Reshaping a minibinder against a Rhodococcus DnaB-like domain

The binder covered a mostly helical patch on a DnaB-like helicase N-terminal domain-containing protein from Rhodococcus. Charged and polar side chains lay toward one end of the patch, a tyrosine near the middle, and serine, threonines and a phenylalanine toward the other end.

Target sequence: MSAPAAEPVAWPADDERPQRAMAWEPERCLIGAALHLDVSQLRPLLDLVHDDDLSDPLARIAWSLARALAEAGHRADPATVTAHAQRTGVHGTAHNLDRFGYYLSTAFTTVPVPGNAIGYARAVLDDAYRRRWRAFGERLCQHADTAARDDLEALAAEERAALLDLRGRLARLEGM

Starting binder, 69 residues: MARKFTPSERKALILLMKELFKFLKSRPDSKFKVSEEDYKILDNEEKITDENLTYLESIKESFEKYLEQ

Co-folded model of the target and the binder:
């Protein structure tokens, strides 16, 4: 199974509903808050939020680059993350690097509460947990009539282990 | 014609445009170009008028359209 294809960010028209994040907003808020943190503050979050917990491809790329910088002992801010993206070529094209730079600039400057990185990480993990449950249900429905009994049980065990891991990381984050 | 900006909108737009211009200045490969005069709008934050902010907002919107291409 592969990650879903990246969807373009929709630029909102004036929306009278309460200001919540657009699609992927908890992930964008986590990135925005993370770009304000030093390495010692960021590392605990990097340990608990894995790259595949993020569903937005831009957020996932930003998080993986922030991880690489933190492992090298370097602060992750919009300039350093962008420079690292350019050096590694993860963006693929100059246009995509421009999209990525805009994503970082807007995430960094519009995060509602920069000091709430833990809260945003909690929302990201809660969303990932629920998304994993949904994916598990879909896999069960896909295979229930055709898979061998042992294959169904193996699927359930695999998914249960993944859900328990996520729940454990969410619990550790909530204790912070 | 300049629109009015609340203090919150003013602060948010100035902060975003500072980050965006810093990013674009580092990006000679980008096809989106900003003039030296445009960069200078942000040099003295106290002198930025609603007319300047309306113009900066138009640059932001142009960049967003460019990204959608």
């Amino acid at each position: 199974m592969s990650a879903p294809a990246a969807e373009p960010v929709a630029w909102p028209a004036d929306d009278e509903r309460p200001q919540r994040a657009m699609a992927w907003e908890p992930e964008r808020c986590l990135i925005g808050a993370a770009l304000h943190l030093d390495v010692s503050q960021l590392r605990p979050l990097l340990d608990l939020v894995h790259d595949d917990d993020l569903s937005d491809p831009l957020a996932r790329i930003a998080w993986s680059l922030a991880r690489a910088l933190a492992e090298a002992g370097h602060r992750a801010d919009p300039a350093t993350v962008t420079a690292h993206a350019q050096r590694t070529g993860v963006h693929g094209t100059a246009h995509n690097l421009d999209r990525f730079g805009y994503y970082l600039s807007t995430a960094f400057t519009t995060v509602p509460v920069p000091g709430n990185a833990i809260g945003y990480a909690r929302a990201v993990l809660d969303d990932a947990y629920r998304r994993r449950w949904r994916a598990f249900g879909e896999r069960l429905c896909q295979h229930a009539d055709t898979a061998a009994r042992d294959d169904l049980e193996a699927l359930a065990a695999e998914e249960r282990a993944a859900l328990l891991d996520l729940r454990g990381r969410l619990a550790r984050l909530e204790g912070m | 014609m300049a629109r009015k900006f609340t203090p919150s909108e003013r602060k948010a737009l100035i902060l975003l445009m500072k980050e965006l211009f810093k990013f674009l200045k580092s990006r000679p490969d980008s096809k989106f170009k900003v003039s030296e005069e445009d960069y200078k709008i942000l040099d003295n934050e106290e002198k930025i008028t609603d007319e300047n902010l309306t113009y900066l907002e138009s640059i932001k919107e142009s960049f967003e359209k460019y990204l959608e291409q």

The binder's first helix lay along the target's Gly101 to Thr109, the following loop reached Asp98, and its third helix met His95 to Tyr102. A script chose substitutions, making each mutant from the running best. All structures and outcomes here are computed predictions, and none was tested experimentally.

The Glu19Asp+Leu20Gln mutant looked like a big step backward in predicted binding. In the binder's first helix, Glu19 had rested against the target's Ser105, Phe108 and Thr109, and Leu20 against Tyr102. The mutant had no reliable placement. Shortening one side chain and making its neighbor polar may have removed useful nonpolar surface.

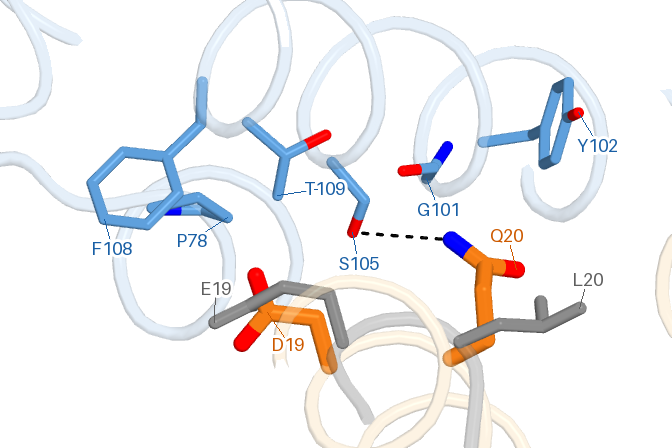
Glu19Asp+Leu20Gln near target Tyr102, Ser105, Phe108 and Thr109, with old side chains gray, new ones orange and target residues blue. Each close-up shows one of several predicted models, with close polar atoms joined by dashes; the text goes by what most predictions agree on, which may be fewer bonds.

Under Leu16Phe+Phe23Glu, the modelled interface became neither stronger nor weaker, but the binder moved. Its first-helix Leu16 had touched the target's Ser105 and Thr106, and Phe23 had covered Thr82, Asp98 and Gly101. Now Phe16 nestled against Trp133 and Phe136, while Glu23 formed salt bridges with Arg160 and Arg167. Glutamate plausibly suited those arginines better than acidic Asp98. The starting design stayed.

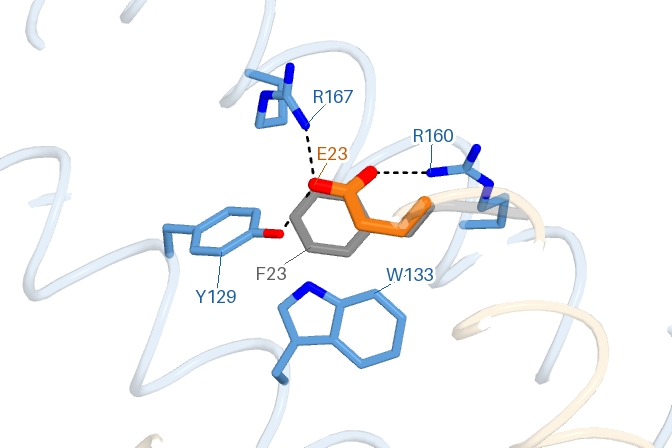
Phe23Glu with target Tyr129, Trp133, Arg160 and Arg167, the old binder laid onto the new pose.

Following Lys60Glu+Phe63Leu, the complex showed badly impaired predicted binding. In the binder's third helix, Lys60 had grazed the target's Tyr102 and Phe63 had leaned on it. No dependable arrangement emerged afterward, perhaps owing to the lost ring, the reversed charge or both.

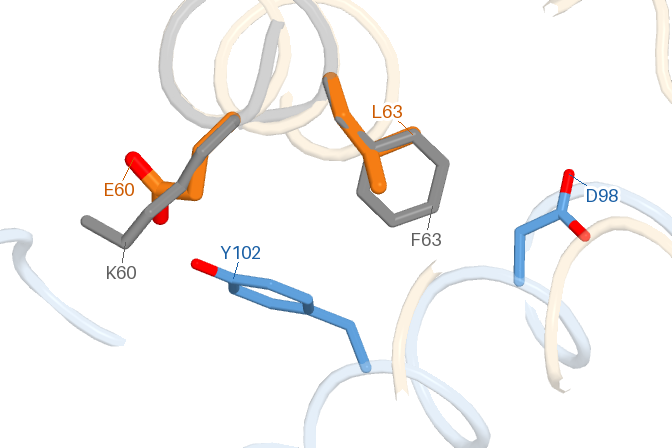
Lys60Glu+Phe63Leu laid onto the earlier pose, beside target Asp98 and Tyr102.

Computed binding strength for Ala12Gln seemed higher than for the running best. Ala12, in the binder's first helix, had made no lasting contact, whereas the longer glutamine just reached the target's Thr109 and Thr110. An amide suits such a polar edge, though so light a touch explains little. Gln12 was carried forward.

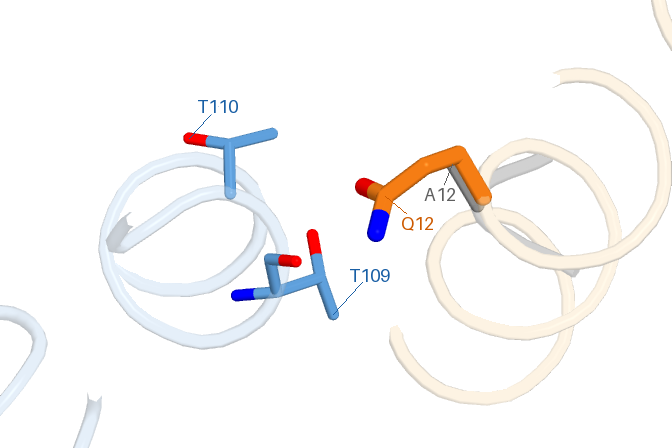
Ala12Gln beside target Thr109 and Thr110.

Glu19Pro+Tyr66Met was predicted to make the binder much looser. Its Glu19 had lain against the target's Phe108 and Thr109, while third-helix Tyr66 had touched His95 and hydrogen-bonded to Asp98. The mutant found no convincing position. Proline tends to disrupt helices and methionine lacks tyrosine's hydroxyl, so either could have been responsible.

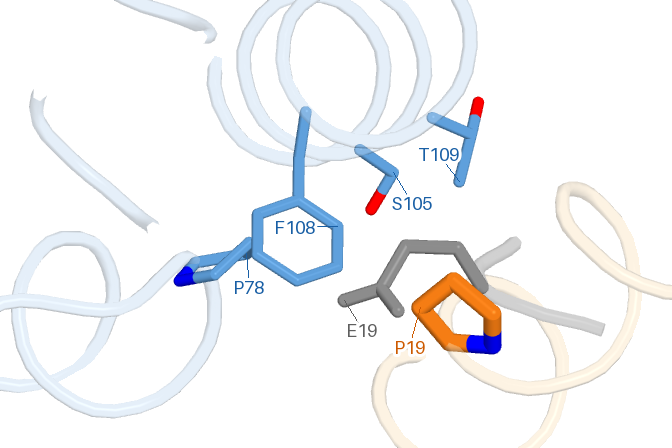
Glu19Pro near target Pro78, Ser105, Phe108 and Thr109.

Arg27Asn+Glu61Lys gave a better binder in the prediction. Arg27, in the binder's loop, had formed a salt bridge with the target's Asp98 and a hydrogen bond to Ala94's backbone. Asn27 hydrogen-bonded to Asp98 instead and kept touching Leu97, while third-helix position 61 stayed clear of the target. The binder's Gln12 also gained a bond to Thr109's backbone, Phe23 reached Leu97, and Phe63 reached Asp98. The shorter side chain may have allowed closer seating, but neither substitution was tested alone. Both were kept.

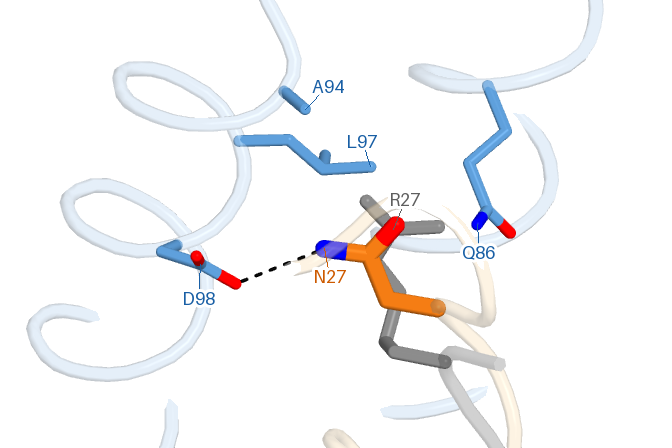
Arg27Asn among target Gln86, Ala94, Leu97 and Asp98.

Asn27Leu looked like a major setback for predicted binding. Leucine touched the target's Thr82, Gln86 and Leu97 but could not hydrogen-bond to Asp98. The binder's first helix picked up Pro78 and Ala79, while its Phe23 lost Leu97 and Asp98. Since the two side chains are similar in size, the missing polar group was the likely problem.

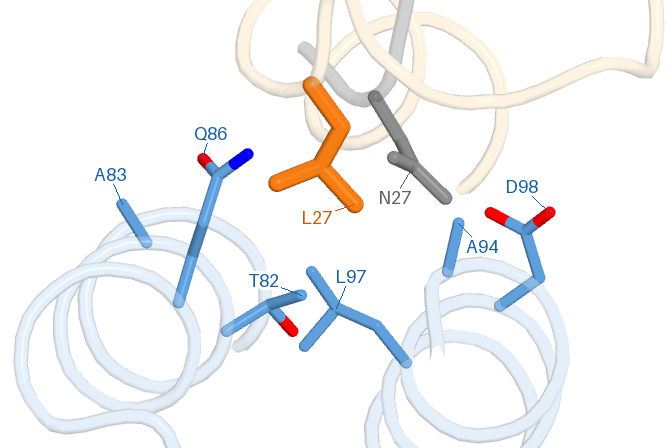
Asn27Leu with target Thr82, Gln86, Leu97 and Asp98.

With Phe23Asn+Glu64Asp, the computed interface became far weaker. The binder's Asn23 gave up the phenylalanine's contacts with the target's Thr82, Leu97 and Asp98, hydrogen-bonding instead to Ser105 and the backbones of Ala79 and Gly101. In the third helix, Asp64 kept glutamate's hydrogen bond to Tyr102 but no longer lay against it. The new bonds apparently could not replace the lost packing.

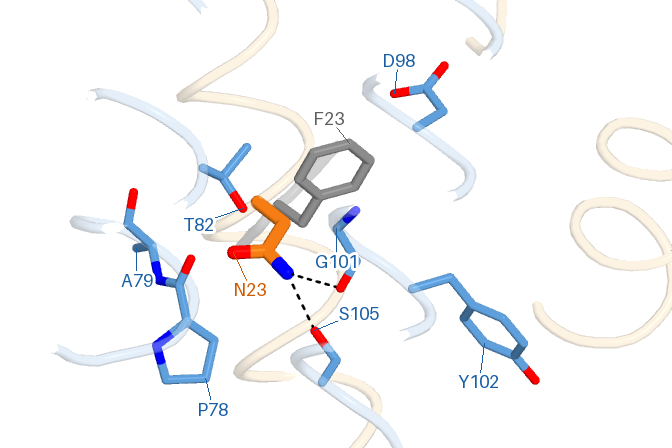
Phe23Asn near target Ala79, Thr82, Asp98, Gly101 and Ser105.

After Phe63Asp, predicted binding was severely impaired. The binder's phenylalanine had rested on the target's Asp98 and Tyr102, and the mutant could not be placed reliably. Aspartate removed the ring and would put a negative charge near Asp98, both plausible costs.

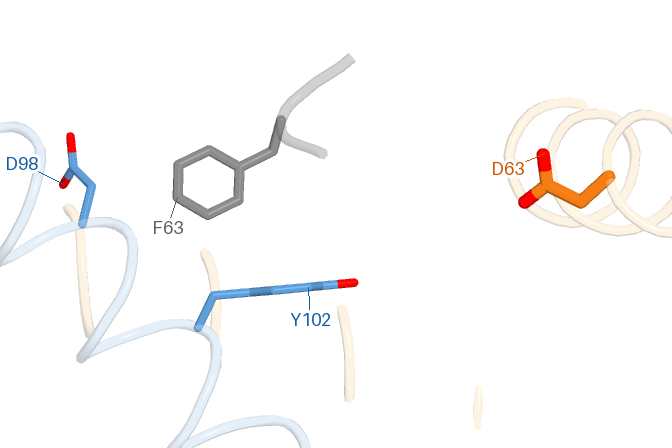
Phe63Asp laid onto the earlier pose, beside target Asp98 and Tyr102.

For Leu20Met+Leu67Trp, modelled binding strength fell far below the running best. The binder's Leu20 had touched the target's Tyr102, and third-helix Leu67 had fitted against Asp98, Arg99 and Tyr102, with backbone hydrogen bonds to His95 and Arg99. No credible complex resulted. Tryptophan may have been too bulky, though methionine could have contributed.

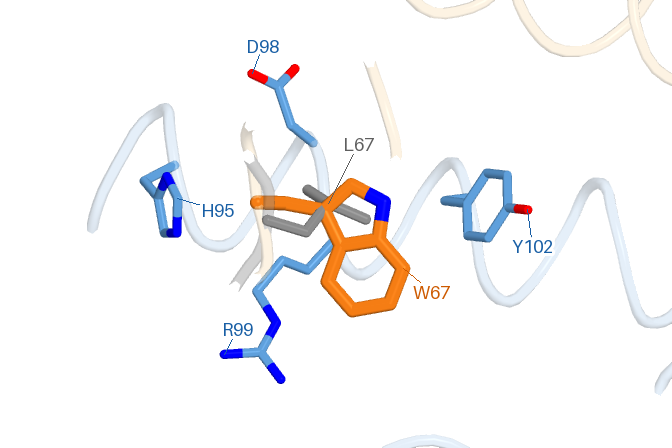
Leu67Trp near target His95, Asp98, Arg99 and Tyr102.

Phe63Tyr likely made the binder looser, according to the prediction. Tyrosine kept the ring's contacts with the target's Asp98 and Tyr102 and added hydrogen bonds to Asp98, including its backbone. The contacts don't explain the loss, although burying a hydroxyl can cost more than its bonds repay.

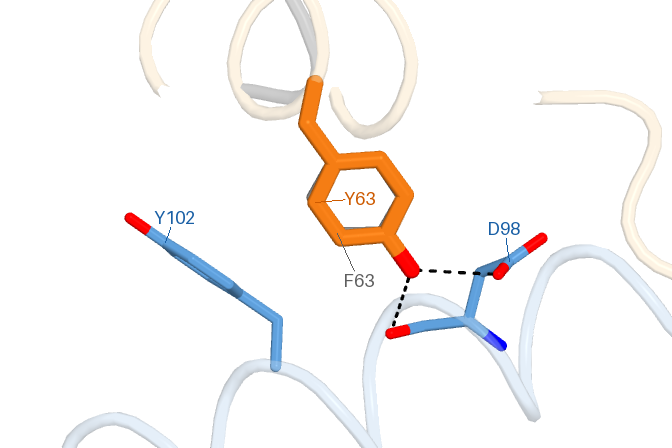
Phe63Tyr against target Asp98 and Tyr102.

Glu19Leu+Phe23His produced a better predicted binder. Its Leu19 kept the target's Ser105 and Phe108 but released Thr109. His23 left Thr82, stayed against Leu97, Asp98 and Gly101, and added a hydrogen bond to Asp98. The binder's Leu15 also gained Phe108, and Leu16 gained Tyr102 and Thr109. Leucine plausibly suited an aromatic neighbor, while histidine offered both a ring and a hydrogen-bond donor. The pair was carried forward, with the credit undivided.

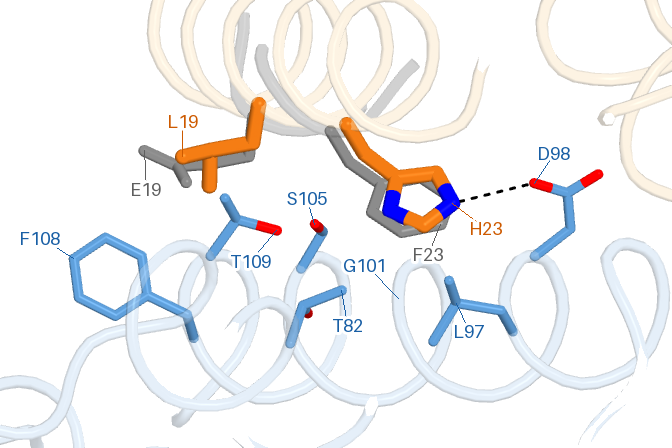
Glu19Leu+Phe23His along target Leu97, Asp98, Gly101, Ser105 and Phe108.

The Lys60Arg mutant looked like a wash in the model. Arginine kept the positive charge and lay more fully on the target's Tyr102 than lysine had, but the binder's Leu16 lost touch with that residue. The changes may have cancelled, and Lys60 stayed.

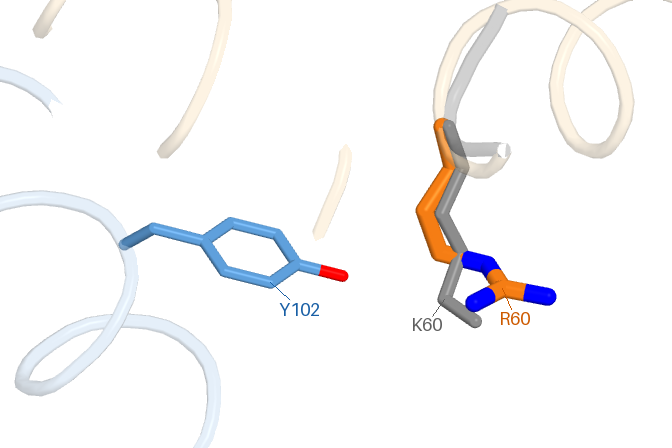
Lys60Arg beside target Tyr102.

Under Leu20Ile+Glu64Gly, the predicted interface weakened sharply. The binder's Leu20 had only brushed the target's Tyr102 and Ser105, while Glu64 had both leaned on Tyr102 and hydrogen-bonded to it. The mutant's position was uncertain. Glycine removes those interactions and destabilizes helices, but isoleucine's earlier branching could also have mattered.

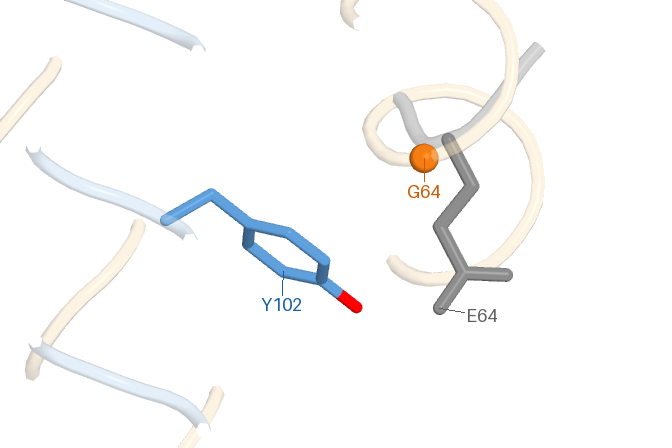
Glu64Gly laid onto the earlier pose, beside target Tyr102.

Following Asn27Tyr+Glu64Trp, computed binding was greatly impaired. In this background, the binder's Asn27 had hydrogen-bonded to the target's Asp98 and Ala94's backbone, and Glu64 to Tyr102. No trustworthy placement remained. The large rings may have crowded sites that smaller polar groups had fitted.

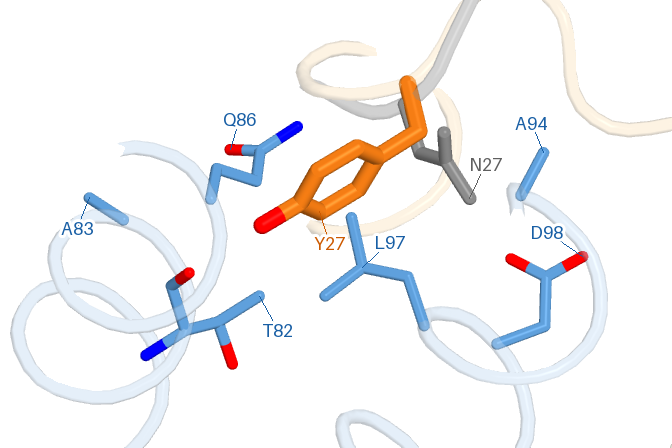
Asn27Tyr laid onto the earlier pose, near target Gln86, Ala94, Leu97 and Asp98.

Predicted binding strength for Leu16Phe+Leu19Glu seemed lower than for the running best. The binder's Phe16 touched the same target residues as leucine had: Tyr102, Ser105, Thr106 and Thr109. Glu19 kept Ser105 and Phe108 and added Pro78. Contacts alone don't account for the decline, though extra bulk at 16 or the return of charge beside Phe108 might.

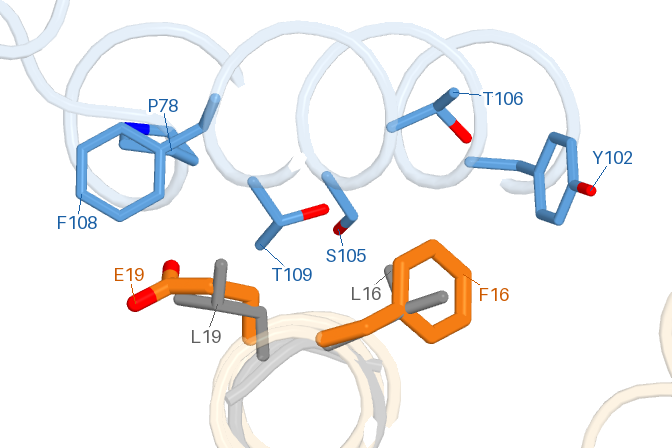
Leu16Phe+Leu19Glu along target Pro78, Tyr102, Ser105, Thr106, Phe108 and Thr109.

Glu68Lys was predicted to make the binder neither tighter nor looser. Its third-helix Glu68 had skimmed the target's Arg99, lysine made no persistent contact, and Gln12 picked up Thr110. This position was probably too peripheral for its charge to matter much, and Glu68 stayed.

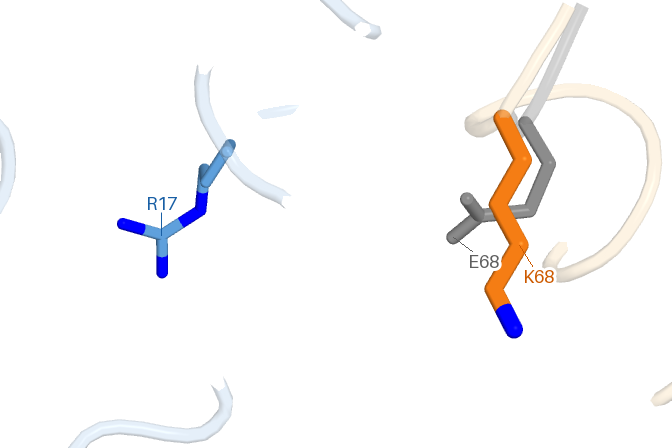
Glu68Lys, shown with target Arg17.

Ser30Pro gave a far worse binder in the model. Ser30, in the binder's loop, had hydrogen-bonded to the target's Asp98, and the mutant had no well-defined placement. Proline cannot donate a hydrogen bond and may also have bent the loop out of shape.

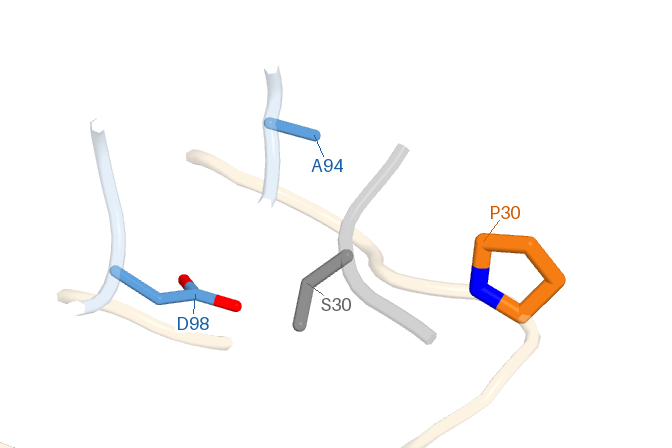
Ser30Pro laid onto the earlier pose, near target Ala94 and Asp98.

The best design overall carried Ala12Gln+Glu19Leu+Phe23His+Arg27Asn+Glu61Lys. It was predicted to bind far better than the starting design, with a confidently modelled interface.

Final binder: MARKFTPSERKQLILLMKLLFKHLKSNPDSKFKVSEEDYKILDNEEKITDENLTYLESIKKSFEKYLEQ

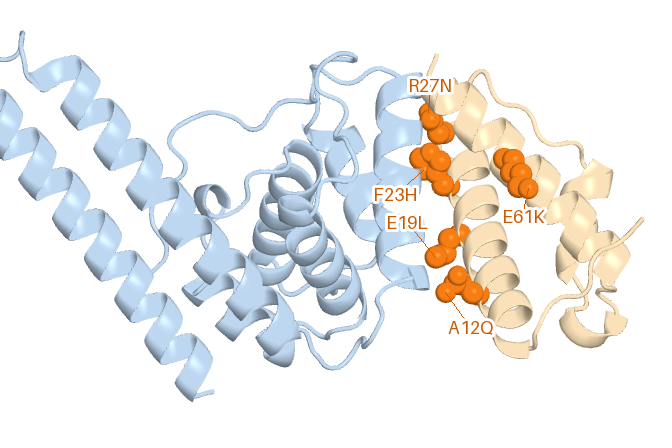
The final complex, with the target pale blue, the binder pale orange and side chains that differ from the start as orange spheres.

The predictions favored surrounding the target's Asp98 with hydrogen-bond donors, here the binder's His23, Asn27, Ser30 and Tyr66. Around the target's Tyr102, they favored a plain phenyl ring at binder position 63, leucines at 16 and 67, and a glutamate at 64 long enough both to touch the tyrosine and to bond with it. Toward the target's Phe108 and Thr109, they favored leucines at 15 and 19, with Gln12 reaching the backbone at the edge. Several of these preferences rest on paired substitutions, and Leu15 was never varied.

The clearest things to avoid were leucine at binder position 27, proline at 30, and aspartate or even tyrosine at 63. Pairs that replaced Leu20, shortened Glu64, or introduced tryptophan at 64 or 67 also fared badly. Extra hydrogen bonds did not guarantee stronger predicted binding, and this surface seemed to reward them where they came with a close fit.